Nanobody mutations against a recombinase catalytic domain protein

The target is a resolvase/invertase-type recombinase catalytic domain-containing protein from Pseudonocardiaceae, and the sequence used here may be a single domain of it.

Target sequence: MSNLKPLAYGYLRLSPEIDDGTVRVIELKVKQHAEALGYEFATYFYEDGSGCFSAWNELLTEVQRADAHHVIVPSLDHLTSHPILRLSLLQRAQEAKVEVHELSDE

Starting nanobody (VHH): QVQLQESGGGLVQSGGSLRLSCAASRNLSSFFLMGWYRQAPGNQRELVASIIGKSNTYYVDSVKGRFTISRDIAENTVYLQMNSLNPEDTAVYYCKGLIFTGDGDYEYWGKGTQVTVSS

The two are predicted to dock like this:
Amino acid sequence: MSNLKPLAYGYLRLSPEIDDGTVRVIELKVKQHAEALGYEFATYFYEDGSGCFSAWNELLTEVQRADAHHVIVPSLDHLTSHPILRLSLLQRAQEAKVEVHELSDE
Amino acid sequence: QVQLQESGGGLVQSGGSLRLSCAASRNLSSFFLMGWYRQAPGNQRELVASIIGKSNTYYVDSVKGRFTISRDIAENTVYLQMNSLNPEDTAVYYCKGLIFTGDGDYEYWGKGTQVTVSS
């Protein structure tokens, strides 16, 4: 029986052309990072390359439904490299009381 | 245009060591992930090791403790140090890089370098 650990979710925005082995490494590292931070890992949300970020919005809805507060992304560049759009996406997470964590090291 | 070029392959006796290098035509800090894959005759290409950022490494079980992946950002190079080699390590080794952009993900492969381990 686990403690009542805070939940964390993963968000991946990977092209379907990325090698399956690379996808699995990124998934493993996202889950491991959540666990290293003391969270229980729930599941991944996958964004396609369409640029509409529908999976990000669905993720934030699910995180709020579950009363969770943590999302792991591979990096903020992975979320988007557009500074104004990045701020908008992060502001939505902040308004939902969701902290976004990067996988990339210091 | 990003190009990856491997070097350091060759023939080595069982128990020996080799160090593979992969030079990138683009600053290594642009790569989210670099990795090494290998393909033996008649087999599919398989992941060997990868590195995310400066130090977040992953190794398949068959090479853990024997192989070490590292990056030298100043030299635009990723390395694979291969120790305690055995004949099962014989393969063409490929360098791979992954760059995330706002427009999409870009995956780059080198042309490969042969590693042959004699018994």
């Amino acid at each position: 029986m686990s403690n009542l650990k805070p939940l964390a979710y993963g968000y991946l925005r990977l092209s379907p052309e990325i090698d399956d082995g690379t996808v699995r490494v990124i998934e493993l590292k996202v889950k491991q990072h959540a666990e290293a931070l003391g969270y229980e890992f729930a599941t991944y949300f996958y964004e396609d390359g369409s640029g509409c970020f529908s999976a990000w919005n669905e993720l934030l809805t699910e995180v709020q439904r579950a009363d969770a507060h943590h999302v792991i992304v591979p990096s903020l560049d992975h979320l988007t490299s557009h500074p104004i759009l990045r701020l908008s996406l992060l502001q939505r997470a902040q308004e939902a009381k969701v902290e976004v964590h990067e996988l990339s090291d210091e | 245009q990003v190009q990856l070029q491997e070097s350091g392959g060759g023939l080595v006796q069982s128990g020996g060591s080799l160090r593979l290098s992969c030079a990138a035509s683009r600053n290594l800090s642009s790569f989210f992930l670099m990795g090494w894959y290998r393909q033996a005759p008649g087999n599919q290409r398989e992941l060997v090791a990868s590195i995310i950022g400066k130090s977040n490494t992953y190794y398949v079980d068959s090479v853990k403790g024997r192989f070490t992946i590292s990056r030298d950002i100043a030299e635009n190079t990723v390395y694979l140090q291969m120790n305690s080699l055995n004949p099962e390590d014989t393969a063409v080794y490929y360098c791979k890089g992954l760059i995330f952009t706002g427009d999409g993900d870009y995956e780059y492969w080198g042309k490969g370098t042969q590693v042959t381990v004699s018994s």

Residues are numbered sequentially along each chain, without an antibody numbering scheme. The site centres on a target helix bearing Thr22, Val25, Ile26, Leu28 and Lys29. It also takes in the preceding loop, from Arg13 to Asp19, and a patch around Pro74 and His78. All structures and outcomes here are computed, so every statement about binding is a prediction from a modelled interface and has not been measured.

Round 1. The binder gets methionine in place of Phe32 in CDR1 and leucine in place of Gly53 in CDR2. Phe32 rests against target Ile26 and Pro74, while Gly53 has no lasting contact. The pair ranks far worse than the starting design and is dropped. No reliable bound arrangement emerges. Losing an aromatic ring from a nonpolar patch may be responsible, but the two mutations cannot be separated.

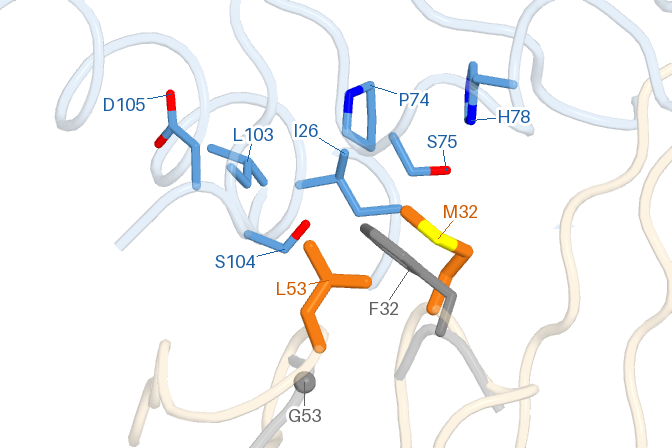
Methionine in place of Phe32 and leucine in place of Gly53, with old side chains gray, new ones orange, and target residues, including Ile26, Pro74 and Leu103, blue. In every panel, a dashed line is a polar contact in that particular model; the text counts only contacts that most of the models share.

Round 2. CDR3 takes tyrosine in place of Lys96, which hydrogen-bonds to target Thr22, and methionine in place of Leu98, which contacts target Ile18. Predicted affinity is higher, and this becomes the best design so far. Tyr96 keeps the hydrogen bond and also lies against Thr22, while Met98 reaches both Ile18 and Ile26. Elsewhere, binder Leu47 meets target Val25 and binder Asp105 meets target Leu14. Fuller packing across the helix and loop probably explains the gain, though neither mutation can be credited alone.

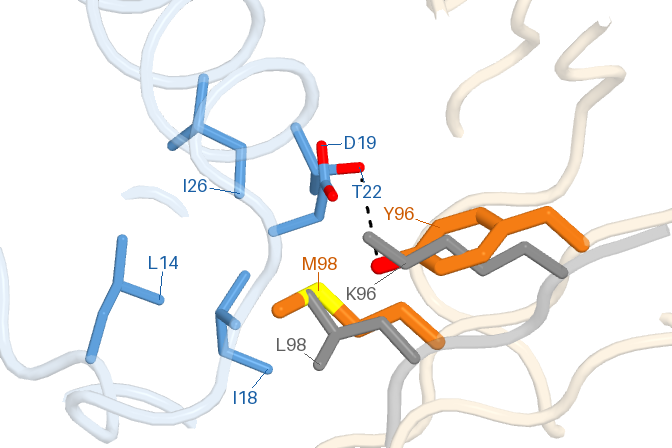
Tyrosine in place of Lys96 and methionine in place of Leu98, with target Ile18, Thr22 and Ile26.

Round 3. Lysine goes in place of Ser50, a CDR2 residue that only grazes target Val25. The calculation strongly disfavors it, so serine stays. The model cannot place the binder with confidence, perhaps because a long, charged side chain fits poorly against this largely nonpolar helix face.

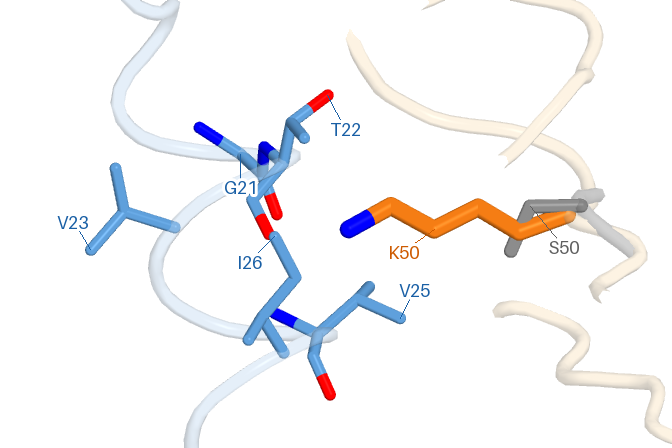
Lysine in place of Ser50, laid onto the earlier design's pose, with target Thr22, Val25 and Ile26.

Round 4. This round combines leucine in place of Phe32 with tyrosine in place of Asn56 in CDR2. Phe32 covers target Ile26 and Pro74, and Asn56 lies along target Lys29 and hydrogen-bonds to it. Together they are expected to hurt greatly, and neither is kept. There is no dependable pose to inspect. Leucine may cover less surface than the ring, and tyrosine may be too large to reproduce the asparagine's bond.

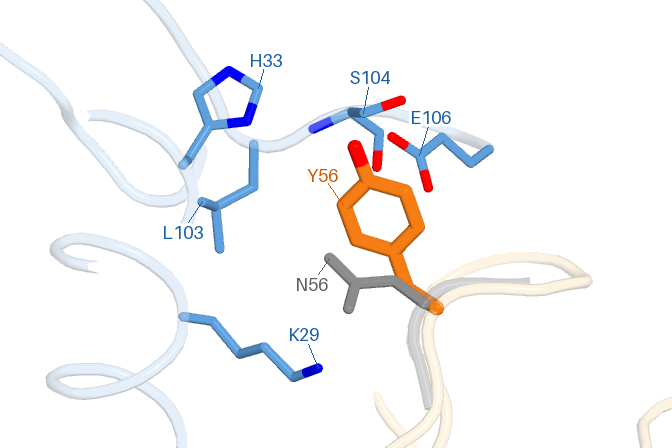
Tyrosine in place of Asn56, superimposed on the earlier pose, with target Lys29, His33 and Glu106.

Round 5. The mutation is arginine in place of Ser55, a CDR2 residue with no regular partner on the target. Predicted affinity is essentially unchanged, and Ser55 remains. The arginine does hydrogen-bond to the backbone of Glu106, the target's last residue, but a bond between a flexible side chain and a chain end may be worth little.

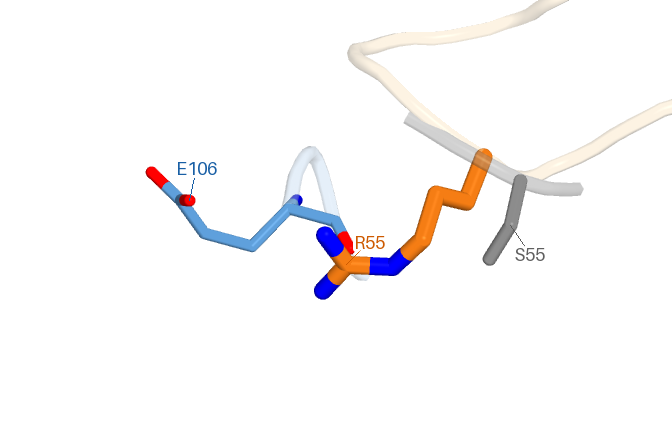
Arginine in place of Ser55, with target Glu106.

Round 6. The binder receives serine in place of Phe32, aspartate in place of Asn56 and asparagine in place of its own Asp105 in CDR3. Phe32 contacts target Ile26 and Pro74, and Asn56 contacts target Lys29. Asp105 touches target Leu14, Ser15 and Ile18 and bonds to the Ser15 backbone. The combination is predicted to destabilize the complex severely and is discarded. No convincing complex forms in the model, and with separate parts of the interface altered at once, the cause is unresolved.

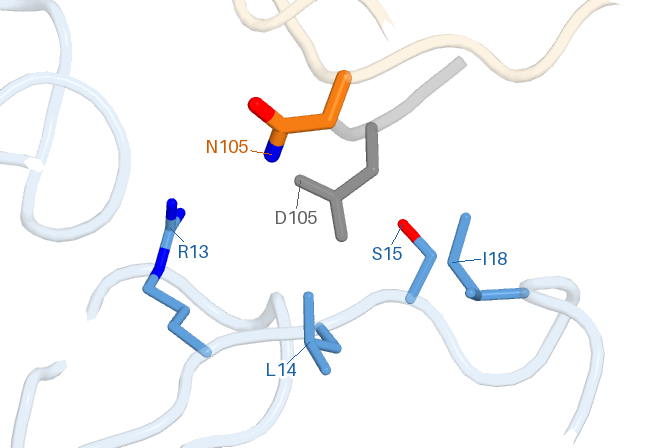
Asparagine in place of binder Asp105, laid onto the earlier pose, with target Arg13, Leu14, Ser15 and Ile18.

Round 7. CDR2 takes serine in place of Thr57, whose backbone hydrogen-bonds to target Lys29. The variant ranks about the same, so threonine is retained. Ser57 makes the same bond, which suggests that the main chain does the work here and the threonine methyl group adds little.

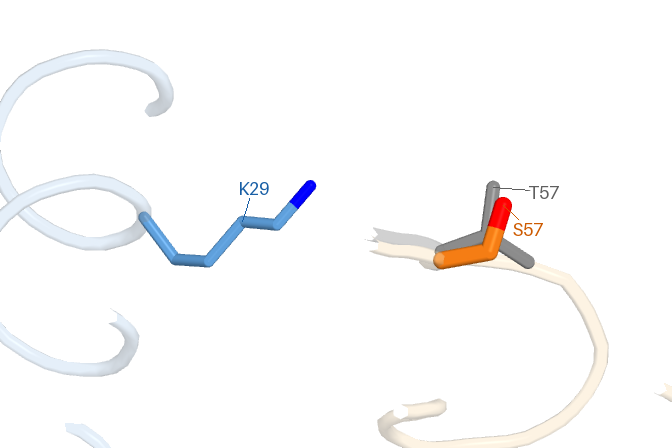
Serine in place of Thr57, with target Lys29.

Round 8. Aspartate goes in place of Ile52, which leans on target Lys29 from CDR2. Predicted affinity is far lower, and the mutation is dropped. The binder has no well-defined placement. Although aspartate could in principle pair with lysine, isoleucine probably uses the hydrocarbon stem of Lys29, which a short, charged group would cover poorly.

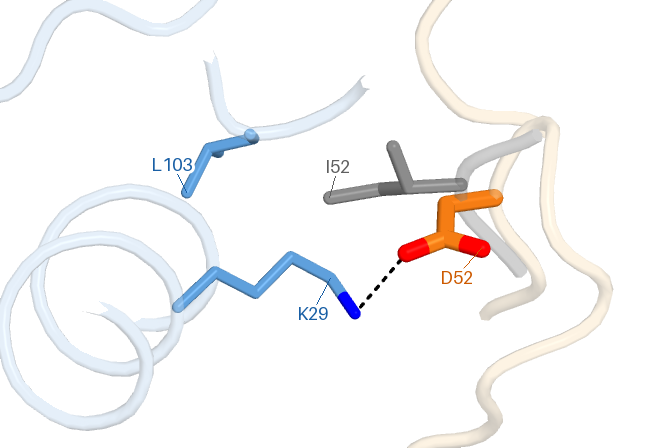
Aspartate in place of Ile52, with target Lys29 and Leu103.

Round 9. Next is tyrosine in place of Lys54, a CDR2 residue that brushes target Glu106. This ranks worse, and lysine stays. Tyr54 finds no lasting contact. Removing a positive charge near the target's acidic tail may matter, but the contacts are too slight to explain the result.

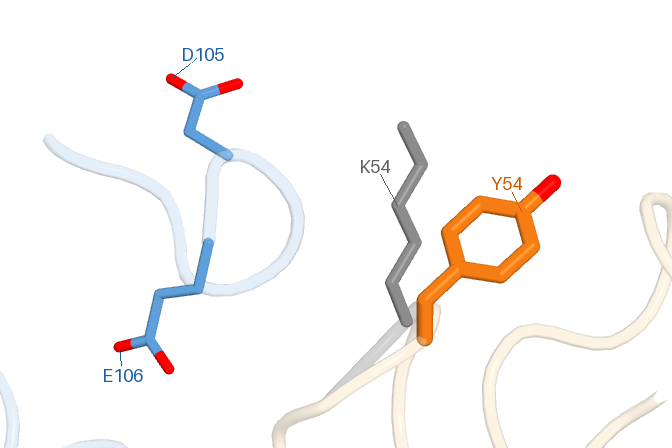
Tyrosine in place of Lys54, with target Asp105 and Glu106.

Round 10. CDR3 gets glutamine in place of Glu107, which touches target Ile18 and hydrogen-bonds to the Asp19 backbone. The mutation is expected to help and joins the best design so far. Gln107 keeps both contacts and adds a bond to the backbone of target Glu17, while binder Trp109 settles against Asp19. An amide can donate hydrogen bonds as well as accept them, and losing the negative charge likely eases repulsion from this acidic loop.

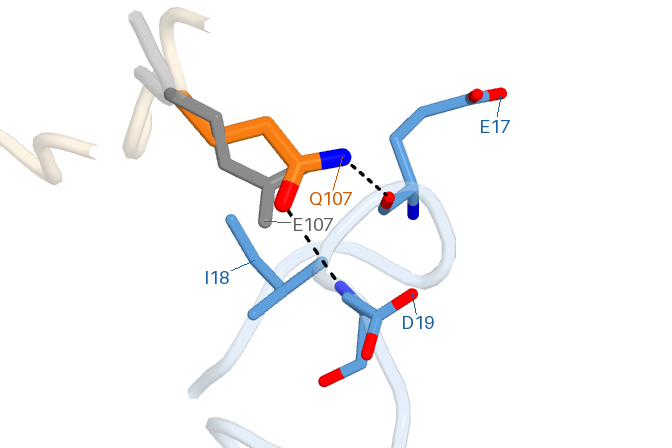
Glutamine in place of Glu107, with target Glu17, Ile18 and Asp19.

Round 11. The mutations are isoleucine in place of Leu33 in CDR1 and glutamate in place of Phe100 in CDR3. Leu33 lightly touches target Thr22 and Ile26, whereas Phe100 sits against target Leu14, Pro74 and His78. The pair is strongly disfavored by the calculation and is set aside. No trustworthy pose results. Putting a charge where a ring meets a largely nonpolar surface is a plausible cause, though the altered branching at position 33 could contribute.

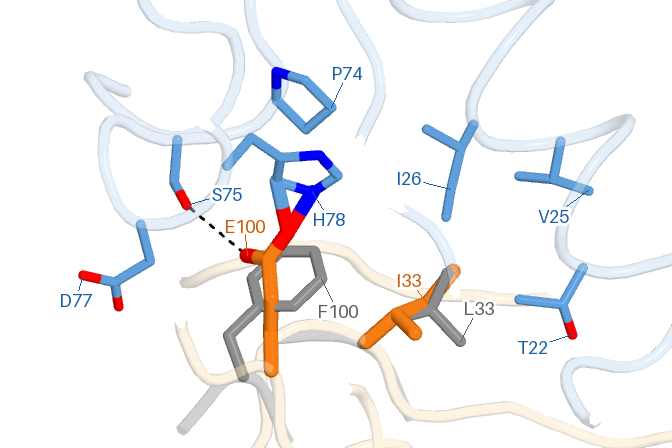
Isoleucine in place of Leu33 and glutamate in place of Phe100, with target Thr22, Ile26, Pro74 and His78.

Round 12. This variant has arginine in place of Ser55, asparagine in place of Tyr96 and glycine in place of Phe100. Ser55 has no regular contact, Tyr96 touches and bonds to target Thr22, and Phe100 covers target Leu14, Pro74 and His78. It ranks far worse than the best design so far, which stands. The model settles on no clear complex. Since Arg55 alone was neutral earlier, the loss of one or both aromatic rings is the likelier cause.

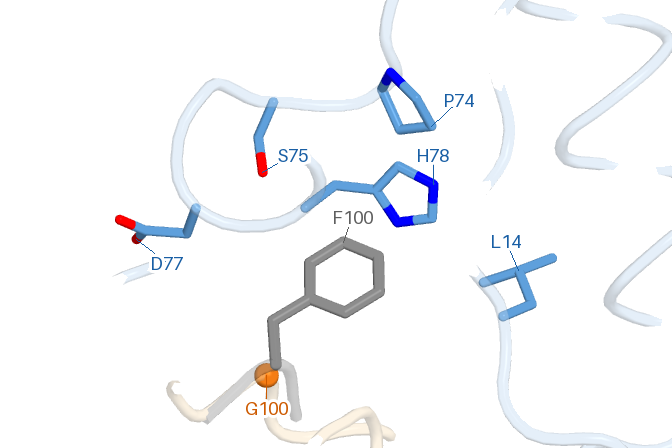
Glycine in place of Phe100, overlaid on the earlier pose, with target Leu14, Pro74 and His78.

Round 13. Serine goes in place of Gly102 in CDR3, where the binder's backbone hydrogen-bonds to target Ser81. The calculation shows no real preference, and glycine is kept. Ser102 rests against Ser81 without that bond, so one modest contact may simply be replacing another.

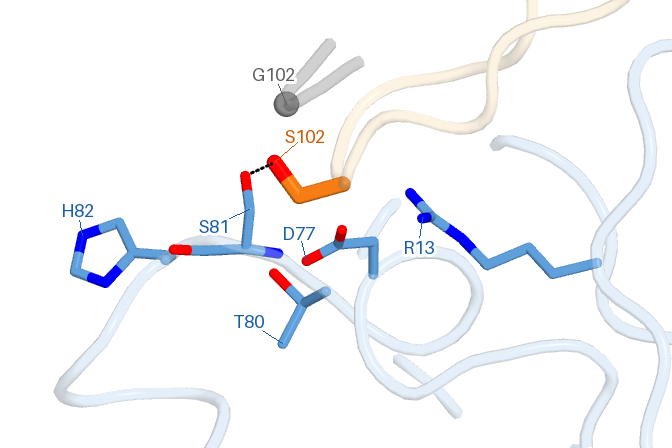
Serine in place of Gly102, with target Arg13, Thr80 and Ser81.

Round 14. The binder takes phenylalanine in place of Ser50, which is only just in reach of target Val25. This is predicted to destabilize the complex greatly and is not carried forward. The ring does contact target Thr22 and Val25, but binder Trp109 loses its hold on target Asp19. Together with the lysine result, this suggests that position 50 has little room, and that bulk there disturbs the fit elsewhere.

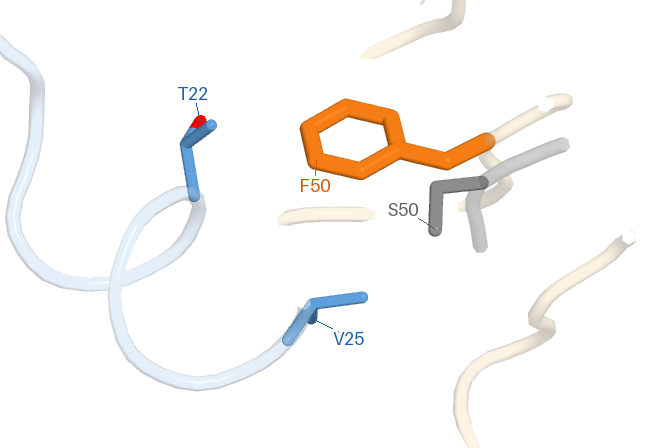
Phenylalanine in place of Ser50, with target Thr22 and Val25.

Round 15. CDR1 receives histidine in place of Leu33, which skims target Thr22 and Ile26. Predicted affinity is lower, so leucine stays. His33 meets target Val25, while binder Tyr96 loses both its bond and its packing with Thr22. Binder Gln107 picks up those interactions with Thr22 and gives up its bond to target Glu17. The polar ring seems to rearrange its neighbours, so Leu33 may matter more than its light contacts imply.

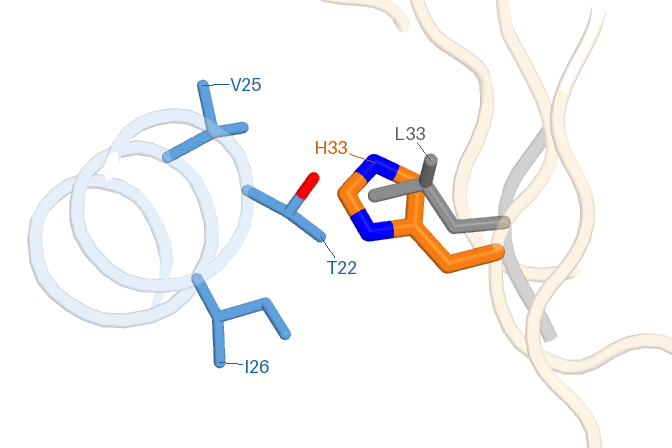
Histidine in place of Leu33, with target Thr22, Val25 and Ile26.

Round 16. This round brings tyrosine in place of Lys54, leucine in place of Asn56 and serine in place of Tyr96. Lys54 now has no lasting contact, while Asn56 and Tyr96 touch and hydrogen-bond to target Lys29 and Thr22, respectively. The set is expected to hurt badly and is dropped. Its bound position is too uncertain to read. Tyr54 was already unfavorable alone, and the other mutations may weaken the grip on both ends of the helical patch.

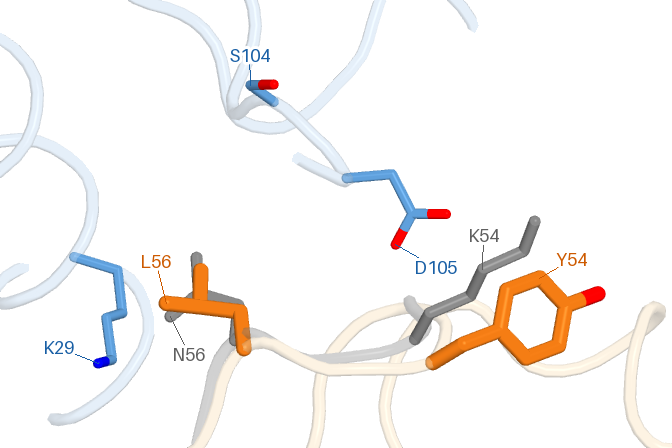
Tyrosine in place of Lys54 and leucine in place of Asn56, laid onto the earlier pose, with target Lys29, Ser104 and Asp105.

Round 17. Alanine goes in place of Gln107, which bonds to the backbone of target Glu17 and Asp19 and touches Ile18. Predicted affinity is far lower, and glutamine is retained. Ala107 loses both bonds and hardly reaches Ile18. Binder Tyr96 also loses its bond to target Thr22, and binder Trp109 leaves Asp19, although binder Asp105 gains a bond to target Ser15. Removing the original charge is apparently not enough, and the position seems to need glutamine's reach and hydrogen bonding too.

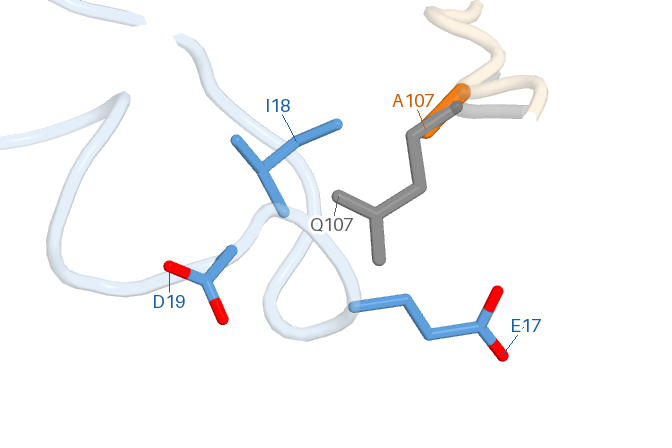
Alanine in place of Gln107, with target Glu17, Ile18 and Asp19.

Round 18. CDR2 takes lysine in place of Gly53 and alanine in place of Ser55, and CDR3 takes arginine in place of Tyr106. Neither CDR2 residue has a regular contact, and Tyr106 only grazes target Ile18. The combination is favored by the calculation and becomes the best design so far. Lys53 forms a salt bridge with target Glu102, bonds to the Leu103 backbone and lies against target Asp105. Ala55 touches target Glu106, and both it and binder Asn56 make backbone-to-backbone hydrogen bonds with target Asp105. Binder Ile52 reaches Leu103, while Arg106 has no stable partner. Elsewhere, binder Tyr96 loses its bond to target Thr22, and the binder's Asp105 trades packing on target Leu14 and Ser15 for a further bond to Ser15. Engaging the target's acidic tail probably outweighs these losses, though no mutation is tested alone.

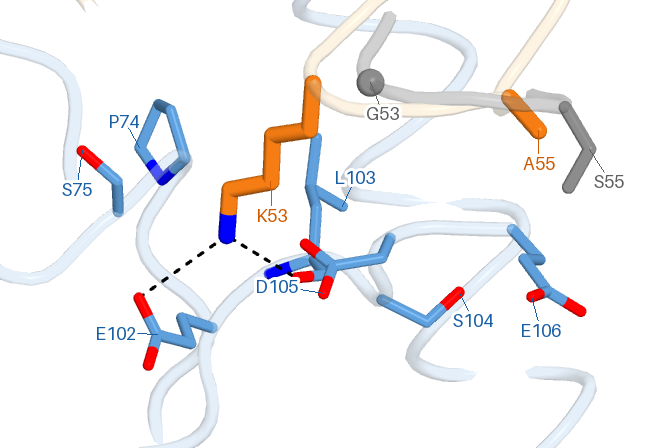
Lysine in place of Gly53 and alanine in place of Ser55, with target Glu102, Leu103, Asp105 and Glu106.

The round 18 design is the best overall, carrying Lys53, Ala55, Tyr96, Met98, Arg106 and Gln107. It ranks far better than the start, and its interface is predicted with confidence.

Final sequence: QVQLQESGGGLVQSGGSLRLSCAASRNLSSFFLMGWYRQAPGNQRELVASIIKKANTYYVDSVKGRFTISRDIAENTVYLQMNSLNPEDTAVYYCYGMIFTGDGDRQYWGKGTQVTVSS

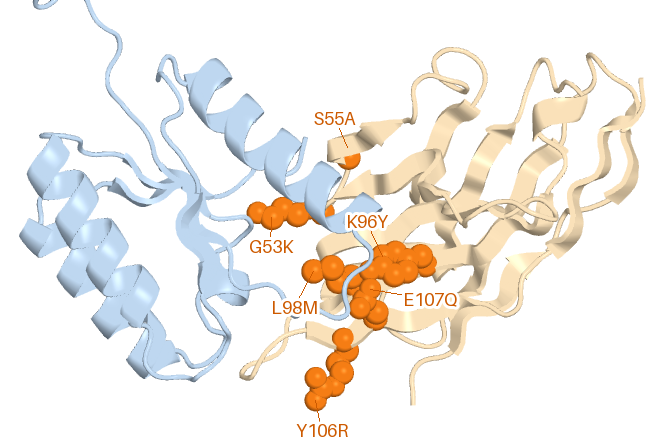
The whole final complex, with the target pale blue, the binder pale orange and side chains that differ from the start as orange spheres.

The predictions favor a binder with a nonpolar, largely aromatic centre. Phe32 covers target Ile26 and Pro74, Phe100 covers target Leu14, Pro74 and His78, and Tyr96 and Met98 span target Ile18, Thr22 and Ile26. These binder positions were changed only in combinations, so their individual weight is inferred. Along the target helix, the modelled interface uses hydrophobic Ile52 and hydrogen-bonding Asn56 against Lys29, with further contacts from the binder's untested Tyr37, Leu47 and Tyr58.

At the acidic edges, the predictions favor neutral or positive groups that can bond to the target's backbone. Glutamine at binder position 107 suits the loop around target Glu17, and a CDR2 with Lys53 and Ala55 suits the target's tail from Glu102 to Glu106. They also favor keeping a small residue at binder position 50, leucine at 33 and lysine at 54. They disfavor bulk at 50, aspartate at 52, a shortened side chain at 107, and the combinations that strip aromatic rings from the centre.